# Sequence variants of a minibinder against Helicobacter pylori ribonuclease P protein

Target, the ribonuclease P protein component from Helicobacter pylori: MPDELRAEKSFPSKPYDSLKNKSEFDKVYQKGFKKHNPFFSLFVLDLSKEPPKEKEGFKDPLSCRLKDKKALYLLGLSVSKKVGNAVKRNLIKRRLRSLTLKHAALCQGLALVFVPRSDCYHLDFWALEKHFLEMLTSIKNYMNKALKGLKKGMTHTYAKQ

Starting binder: MDEDVDDEDFERMYRRRRRRFERLLRRLERRDPEYAARMARLDAEGGNDAYGHMVGLAEEALA

The predicted pose of the binder on its target:
């Protein structure tokens, strides 16, 4: 009998930190990649390449939180009361947390926000997982394509100094 | 609070980001039309899904 208690029980530390306030959610909404289907929307912001651009005045860049908190990813769950009663919303939240824990390696370096719709409650975990993996893989493929397509920067030949 | 964000709120955010991207793209076109064309092509492929990401890339290129 396989013994998960002996095999790894090692430690139940969560690999993510939660987004803490509206400002952090808004950053992911405004700068992230969005995918949606009839069951939920997923916002994904790549923190591994987030420019540290606000040398001025930025207080707590999300990318610094990954390093300071030793987290693999950041997670936000935006579950509207329209989605259902408290029991349904808590079930949806629990499933989404479990989903990202299962696939923590794919989430590494990202901030993820899930925005479920009411029909999300009717998905079983397998269907939810299928949708999540399809969306996240598609997003990561696009991000890599954009990086490669733009890695040759602007032409210097006609640039003014 | 965040739990009550609805589709209209996201639509407004999207429209603001689209307008911002289009302004940045016009600035890029003046400096490097070929680079701007590559960025526009990537944006078209990403559509509404890539809106925030593309604004970030355009801002970085102009910095």
């Amino acid at each position: 009998m396989p013994d998960e208690l002996r095999a790894e029980k090692s430690f139940p530390s969560k690999p993510y930190d939660s987004l803490k306030n509206k400002s952090e959610f808004d950053k992911v909404y405004q700068k992230g990649f969005k995918k949606h289907n009839p069951f939920f929307s997923l916002f994904v912001l790549d923190l591994s390449k987030e420019p540290p651009k606000e040398k001025e005045g930025f207080k707590d860049p999300l990318s610094c939180r990954l390093k300071d908190k030793k987290a693999l990813y950041l997670l936000g769950l935006s579950v509207s009361k329209k989605v259902g009663n408290a029991v349904k919303r808590n079930l949806i939240k629990r499933r989404l947390r479990s989903l990202t824990l299962k696939h923590a390696a794919l989430c590494q370096g990202l901030a993820l926000v899930f925005v479920p719709r009411s029909d999300c409650y009717h998905l079983d975990f397998w269907a939810l997982e299928k949708h999540f993996l399809e969306m996240l893989t598609s997003i990561k493929n696009y991000m890599n394509k954009a990086l490669k397509g733009l890695k040759k920067g602007m032409t210097h030949t006609y640039a003014k100094q | 609070m965040d739990e009550d964000v609805d589709d209209e709120d996201f639509e407004r955010m999207y429209r603001r980001r689209r307008r911002r991207f289009e302004r940045l793209l016009r600035r890029l076109e003046r400096r490097d039309p070929e680079y701007a064309a590559r960025m526009a092509r990537l944006d078209a492929e990403g559509g509404n899904d890539a809106y925030g990401h593309m604004v970030g890339l355009a801002e970085e290129a102009l910095a």

All structures and outcomes described here were computed from models of the binding interface, and none was measured.

## 1. Position 32

The first step put glutamine in place of Asp32, a binder loop residue that lay against target Met154 and hydrogen-bonded to both the backbone and side chain of target Thr155.

The variant underperformed the starting baseline by a wide margin in silico and was dropped. It could not be placed reliably on the target. Glutamine is longer and uncharged, so it probably could not reproduce the aspartate's hydrogen bonds.

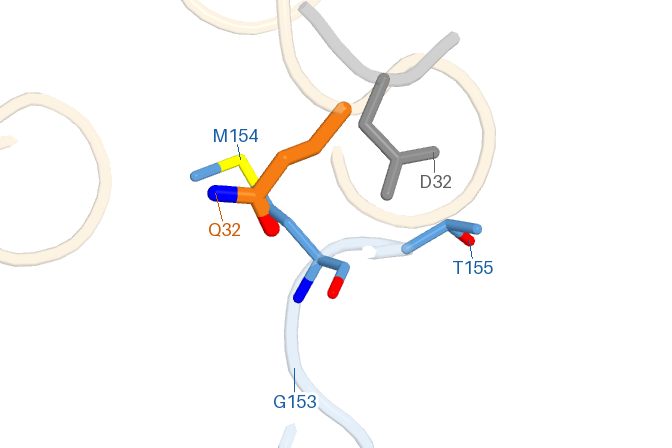
Glutamine (orange) in place of Asp32 (gray), laid onto the earlier pose, with target Gly153, Met154 and Thr155 in blue. These views use one predicted model apiece and draw its polar contacts as dashes; the description keeps to bonds found in a majority of the models.

## 2. Positions 17 and 50

Glutamine went in place of Arg17, and leucine in place of Ala50. The arginine, in helix 1, had hydrogen-bonded to the backbone of target Gln30, while the alanine, in helix 3, sat against target Phe33 and Tyr142.

The predicted effect was strongly negative, and no trustworthy complex emerged. Leucine may have been too bulky beside the two aromatic rings, though the arginine's removal could also have mattered.

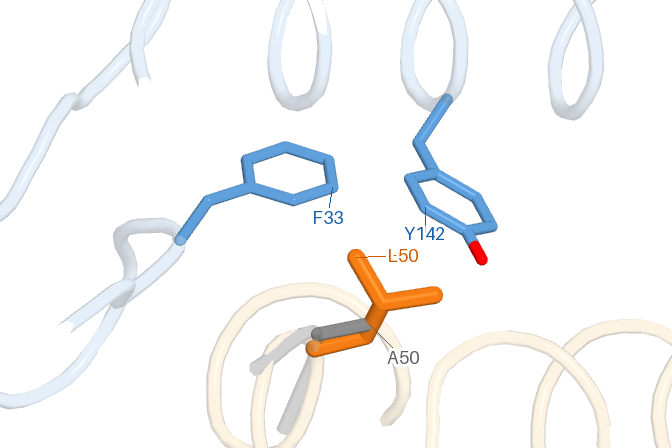
Leucine in place of Ala50, beside target Phe33 and Tyr142.

## 3. Positions 32 and 53

This step combined leucine in place of Asp32, the partner of target Met154 and Thr155, with valine in place of His53. That helix 3 histidine had touched target Phe33 and Met143 and shared a backbone hydrogen bond with target Lys31.

The pair was predicted to be highly deleterious, leaving the binding mode uncertain. Leucine's side chain cannot form hydrogen bonds, and step 1 suggested that losing Asp32 could suffice, so valine's share remained unknown.

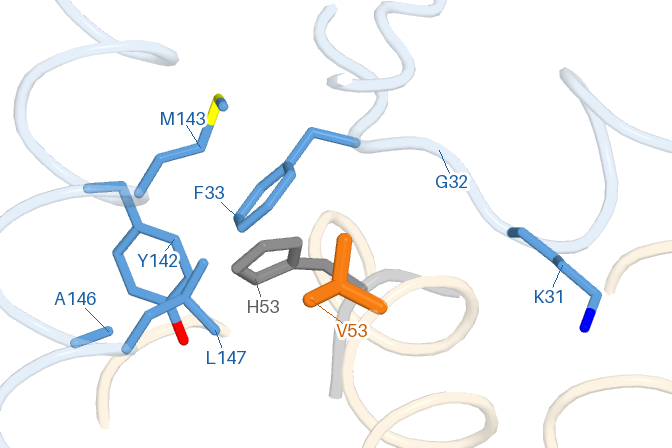
Valine in place of His53, near target Lys31, Phe33, Tyr142 and Met143.

## 4. Position 46

Valine was tried in place of Gly46, a helix 2 residue that only grazed target Tyr142.

The mutation underperformed in silico and gave no dependable arrangement of the two chains. A branched side chain may have crowded the tyrosine or disfavored a backbone shape available to glycine.

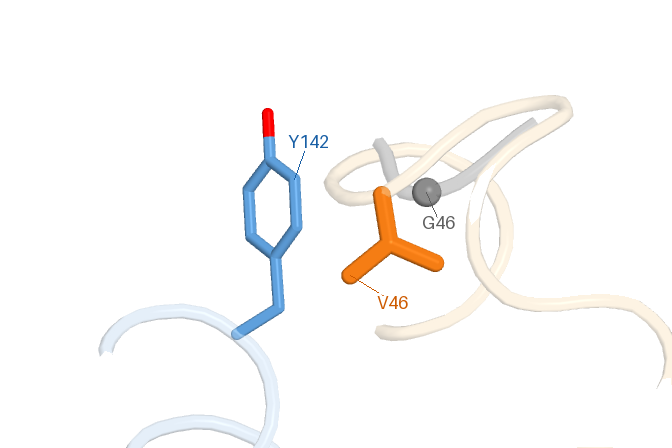
Valine in place of Gly46, next to target Tyr142.

## 5. Positions 10 and 38

The binder received tyrosine in place of Phe10 and serine in place of Arg38. From helix 1, the phenylalanine had rested on target Tyr29 and Phe43. From helix 2, the arginine had hydrogen-bonded to the target backbone at Gly149 and Lys152.

The modelled interface deteriorated sharply, and new contacts could not be assigned. Serine was probably too short to reach that backbone, but its effect could not be separated from that of the tyrosine hydroxyl.

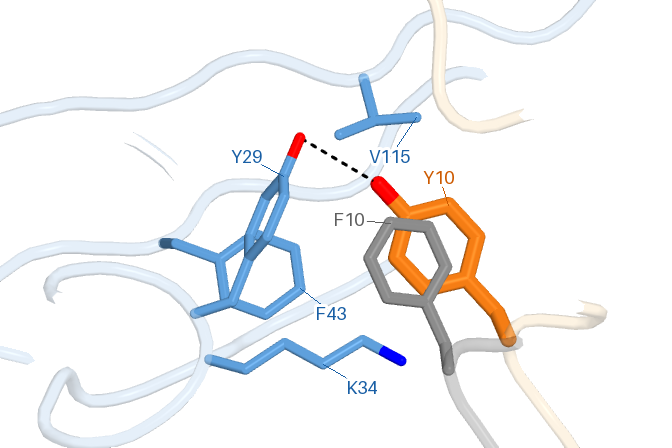
Tyrosine in place of Phe10, with target Tyr29, Lys34, Phe43 and Val115.

## 6. Position 49

Phenylalanine went in place of Asp49 in helix 3. The aspartate had lain along target Phe33, Lys34 and Lys35, with a backbone hydrogen bond to Lys34 and a salt bridge to Lys35.

A large negative effect was predicted, so the starting design remained the baseline. The binder's placement was unresolved, but a bulky, uncharged ring plausibly suited this lysine-bearing strand less well than a carboxylate did.

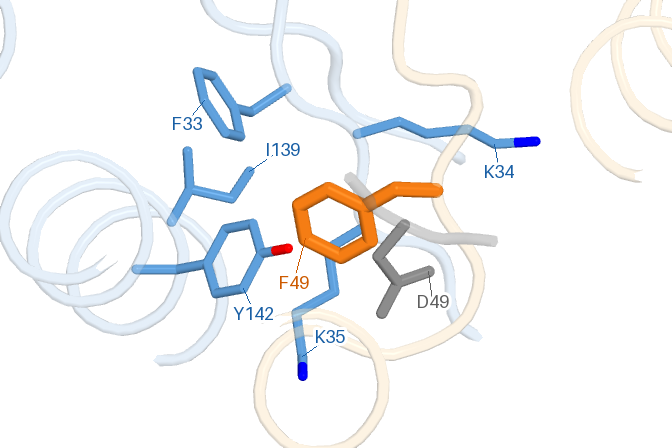
Phenylalanine in place of Asp49, beside target Phe33, Lys34 and Lys35.

## 7. Position 43

This step put alanine in place of Asp43, which had made only marginal contact with target Tyr142 from helix 2.

The variant outperformed the baseline in silico and replaced it. Alanine touched the tyrosine just as lightly. Elsewhere, binder Glu3 gained a backbone hydrogen bond to target Ser78, and binder Asp49 lost its salt bridge. These contacts did not clearly explain the gain, although alanine's preference for helices may have steadied helix 2.

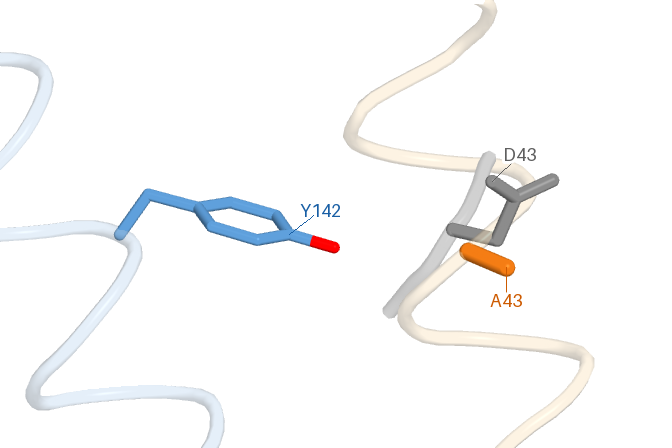
Alanine in place of Asp43, near target Tyr142.

## 8. Position 3

Phenylalanine was tried in place of Glu3, whose backbone, in the binder's N-terminal loop, hydrogen-bonded to target Ser78.

The mutation was predicted to be neutral and was not kept. The ring settled against target Lys22 and Phe25 without evident benefit, and the hydrogen bond persisted, presumably because it did not require a particular side chain.

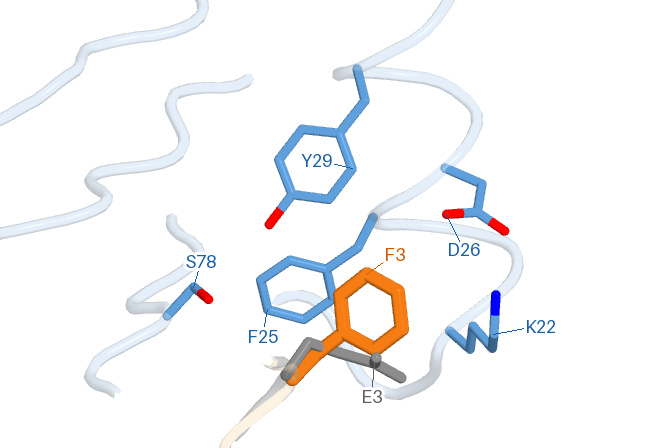
Phenylalanine in place of Glu3, with target Lys22, Phe25 and Ser78.

## 9. Positions 17 and 53

Aspartate in place of Arg17 was paired with tyrosine in place of His53. In the baseline, the arginine touched target Gln30 and hydrogen-bonded to its backbone, and the histidine leaned on target Met143.

The modelled interface improved greatly, and both mutations entered the baseline. The binder shifted on the target. Its Asp17 formed a salt bridge with target Lys34, while its Tyr53 met target Phe33, Tyr142 and Met143 and made a backbone hydrogen bond with Lys31. Binder Val5 also reached target Val115, although some earlier contacts were lost, including that of binder Phe10 with target Tyr29. Charge complementarity and fuller aromatic packing were both plausible causes, and neither was isolated.

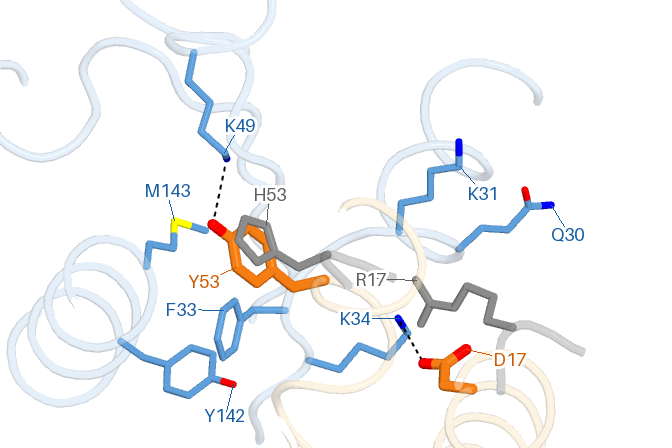
Tyrosine in place of His53 and aspartate in place of Arg17, with target Gln30, Phe33, Lys34, Tyr142 and Met143.

## 10. Positions 35 and 45

Helix 2 received glutamine in place of Tyr35 and alanine in place of Glu45. The tyrosine had covered target Leu150, Gly153 and Met154, whereas the glutamate only skimmed target Tyr142 and Lys145.

The variant performed about level with the baseline in silico and was set aside. Both new residues made only faint contact. Binder Leu42 gained packing against target Tyr142, and binder Val5 left target Val115. The contacts did not explain why the ring was dispensable.

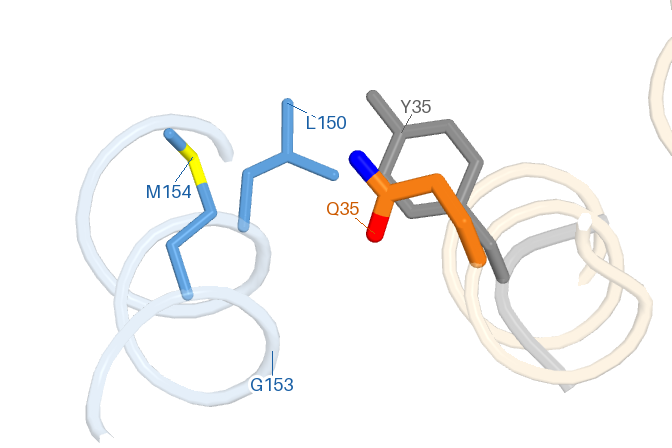
Glutamine in place of Tyr35, beside target Leu150, Gly153 and Met154.

## 11. Positions 52 and 59

In helix 3, glutamate went in place of Gly52 and glutamine in place of Glu59. The glycine had brushed target Gln30, Lys31, Gly32 and Lys34, and Glu59 had formed a salt bridge with target Lys31.

Together they were predicted to be strongly deleterious. Binder Glu52 paired with target Lys34, but Gln59 held no lasting contact, and binder Val5, Phe10 and Met13 lost packing on target Val115 or Phe43. Crowding at position 52, the missing Lys31 bridge, or both may have been responsible.

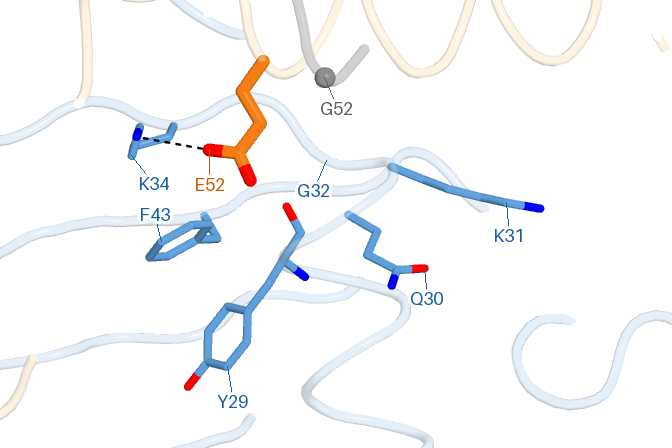
Glutamate in place of Gly52, near target Gln30, Lys31, Gly32 and Lys34.

## 12. Positions 10 and 60

This step put asparagine in place of Phe10, by then resting on target His36, Ser41 and Phe43, and phenylalanine in place of Glu60, a helix 3 residue without a regular target partner.

The predicted effect was negative, and the baseline stood. Asparagine touched and hydrogen-bonded to target His36 but no longer packed against Phe43, while the new phenylalanine scarcely reached the target around Lys49. One polar bond probably did not repay the lost hydrophobic contact, though position 60 may have contributed.

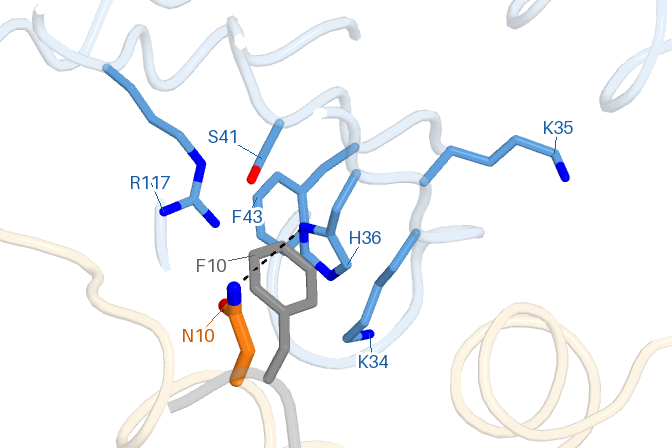
Asparagine in place of Phe10, with target His36, Ser41 and Phe43.

## 13. Positions 10 and 16

Helix 1 received methionine in place of Phe10 and leucine in place of Arg16. The phenylalanine had contacted target His36, Ser41 and Phe43, and the arginine had held its positive charge near target Lys34.

The combination was predicted to be beneficial and became the baseline. Methionine fitted against target Lys34, His36 and Phe43, while leucine made no persistent contact. Binder Met1 gained packing on target Lys22 and Phe25 and a backbone hydrogen bond with Leu77. The gain may have reflected a flexible hydrophobic side chain, relief of charge repulsion, or both.

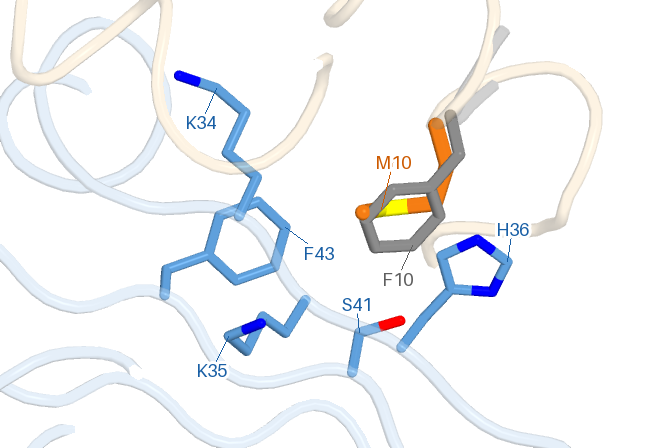
Methionine in place of Phe10, with target Lys34, His36 and Phe43.

## 14. Positions 13 and 46

Tryptophan went in place of Met13, which lay on target Lys34 and Phe43 from helix 1, and tyrosine in place of Gly46, which lightly touched target Tyr142.

In silico, the variant underperformed severely. Tryptophan added target Tyr29 to the methionine's contacts, and tyrosine lay against target Phe33, Lys35 and Tyr142, hydrogen-bonding to Lys35 and Ser138. However, binder Met1 lost the contacts gained in step 13. The larger rings may have fitted locally at the expense of the binder's overall seating.

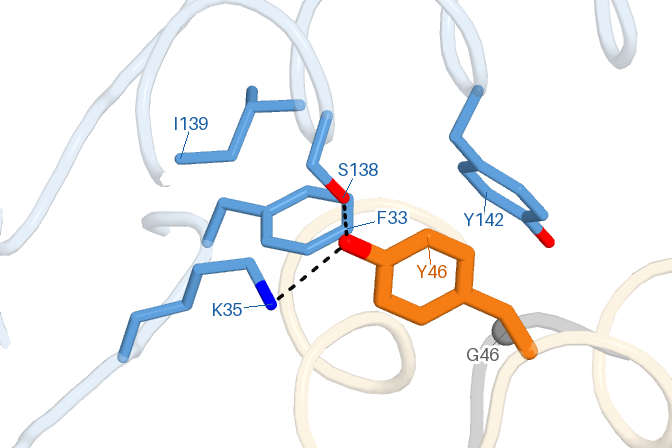
Tyrosine in place of Gly46, among target Phe33, Lys35, Ser138 and Tyr142.

## 15. Positions 1 and 53

Glutamate in place of Met1 accompanied glycine in place of Tyr53. The methionine had touched target Lys22, Phe25 and Ser78, with backbone hydrogen bonds to Leu77 and Val79. The tyrosine had nestled against target Gly32, Phe33, Tyr142 and Met143.

The modelled interface deteriorated greatly. Glutamate found no stable partner, and glycine made only a backbone hydrogen bond with target Gly32. Stripping hydrophobic packing from two sites was the likely cause, and glycine may also have loosened helix 3.

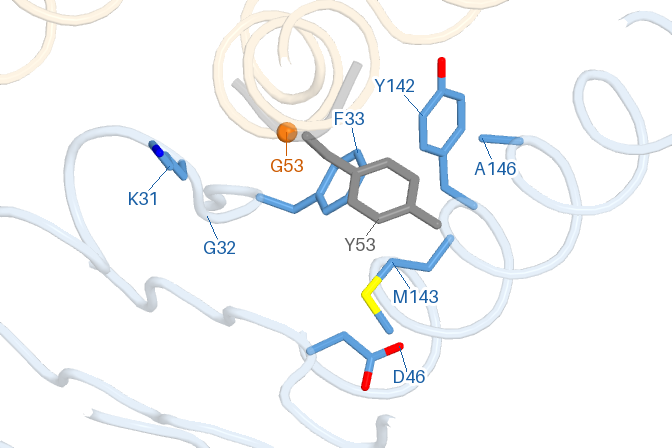
Glycine in place of Tyr53, with target Gly32, Phe33, Tyr142 and Met143.

## 16. Positions 49 and 53

Glutamate was tried in place of Asp49, with phenylalanine in place of Tyr53. In the baseline, the aspartate had a backbone hydrogen bond to target Lys34 and once more a salt bridge to Lys35, while the tyrosine contacted target Gly32, Phe33, Tyr142 and Met143.

The predicted effect was neutral, and neither mutation was kept. Glutamate preserved both polar interactions, and phenylalanine retained the ring's contacts except with Gly32. This suggested that an acid and an aromatic ring mattered more than exact length or the hydroxyl.

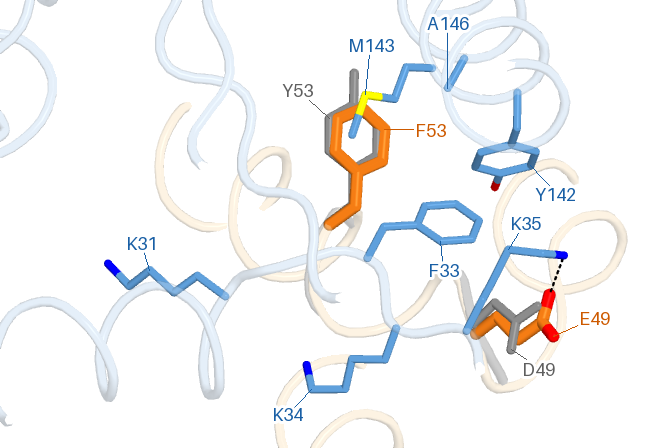
Phenylalanine in place of Tyr53 and glutamate in place of Asp49, with target Phe33, Lys34, Lys35, Tyr142 and Met143.

## The final design and the target's preferences

The best design was the baseline from step 13, carrying Met10, Leu16, Asp17, Ala43 and Tyr53. It far outperformed the start in silico, and its interface was predicted with confidence.

Final binder: MDEDVDDEDMERMYRLDRRRFERLLRRLERRDPEYAARMARLAAEGGNDAYGYMVGLAEEALA

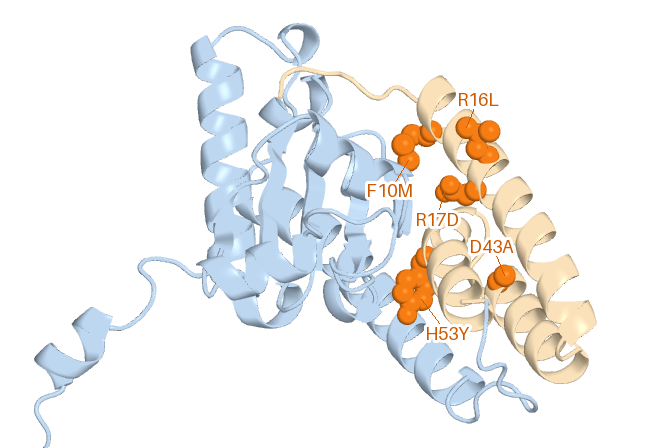
The final complex, with the target pale blue, the binder pale orange and side chains that differ from the start as orange spheres.

The predictions favored an aromatic ring, tyrosine or phenylalanine, at binder position 53 against target Phe33, Tyr142 and Met143. They also favored hydrophobic side chains around target Phe43, supplied by binder Met10 and Met13, and against target Lys22 and Phe25, supplied by binder Met1. Acids at binder positions 17, 49 and 59 matched target Lys34, Lys35 and Lys31, respectively. Toward the target's C-terminus, the preferred designs kept binder Asp32 and Arg38 as hydrogen-bonding partners.

The models argued against larger residues at binder Gly46 and a bulky hydrophobic ring at position 49. More tentatively, because the evidence came from paired mutations, they disfavored enlarging binder Ala50 or Gly52, a polar group at position 10, and positive charge near target Lys34. Overall, they favored hydrophobic packing flanked by acids facing the target's lysines, with small residues where the binder's helices passed close to the target.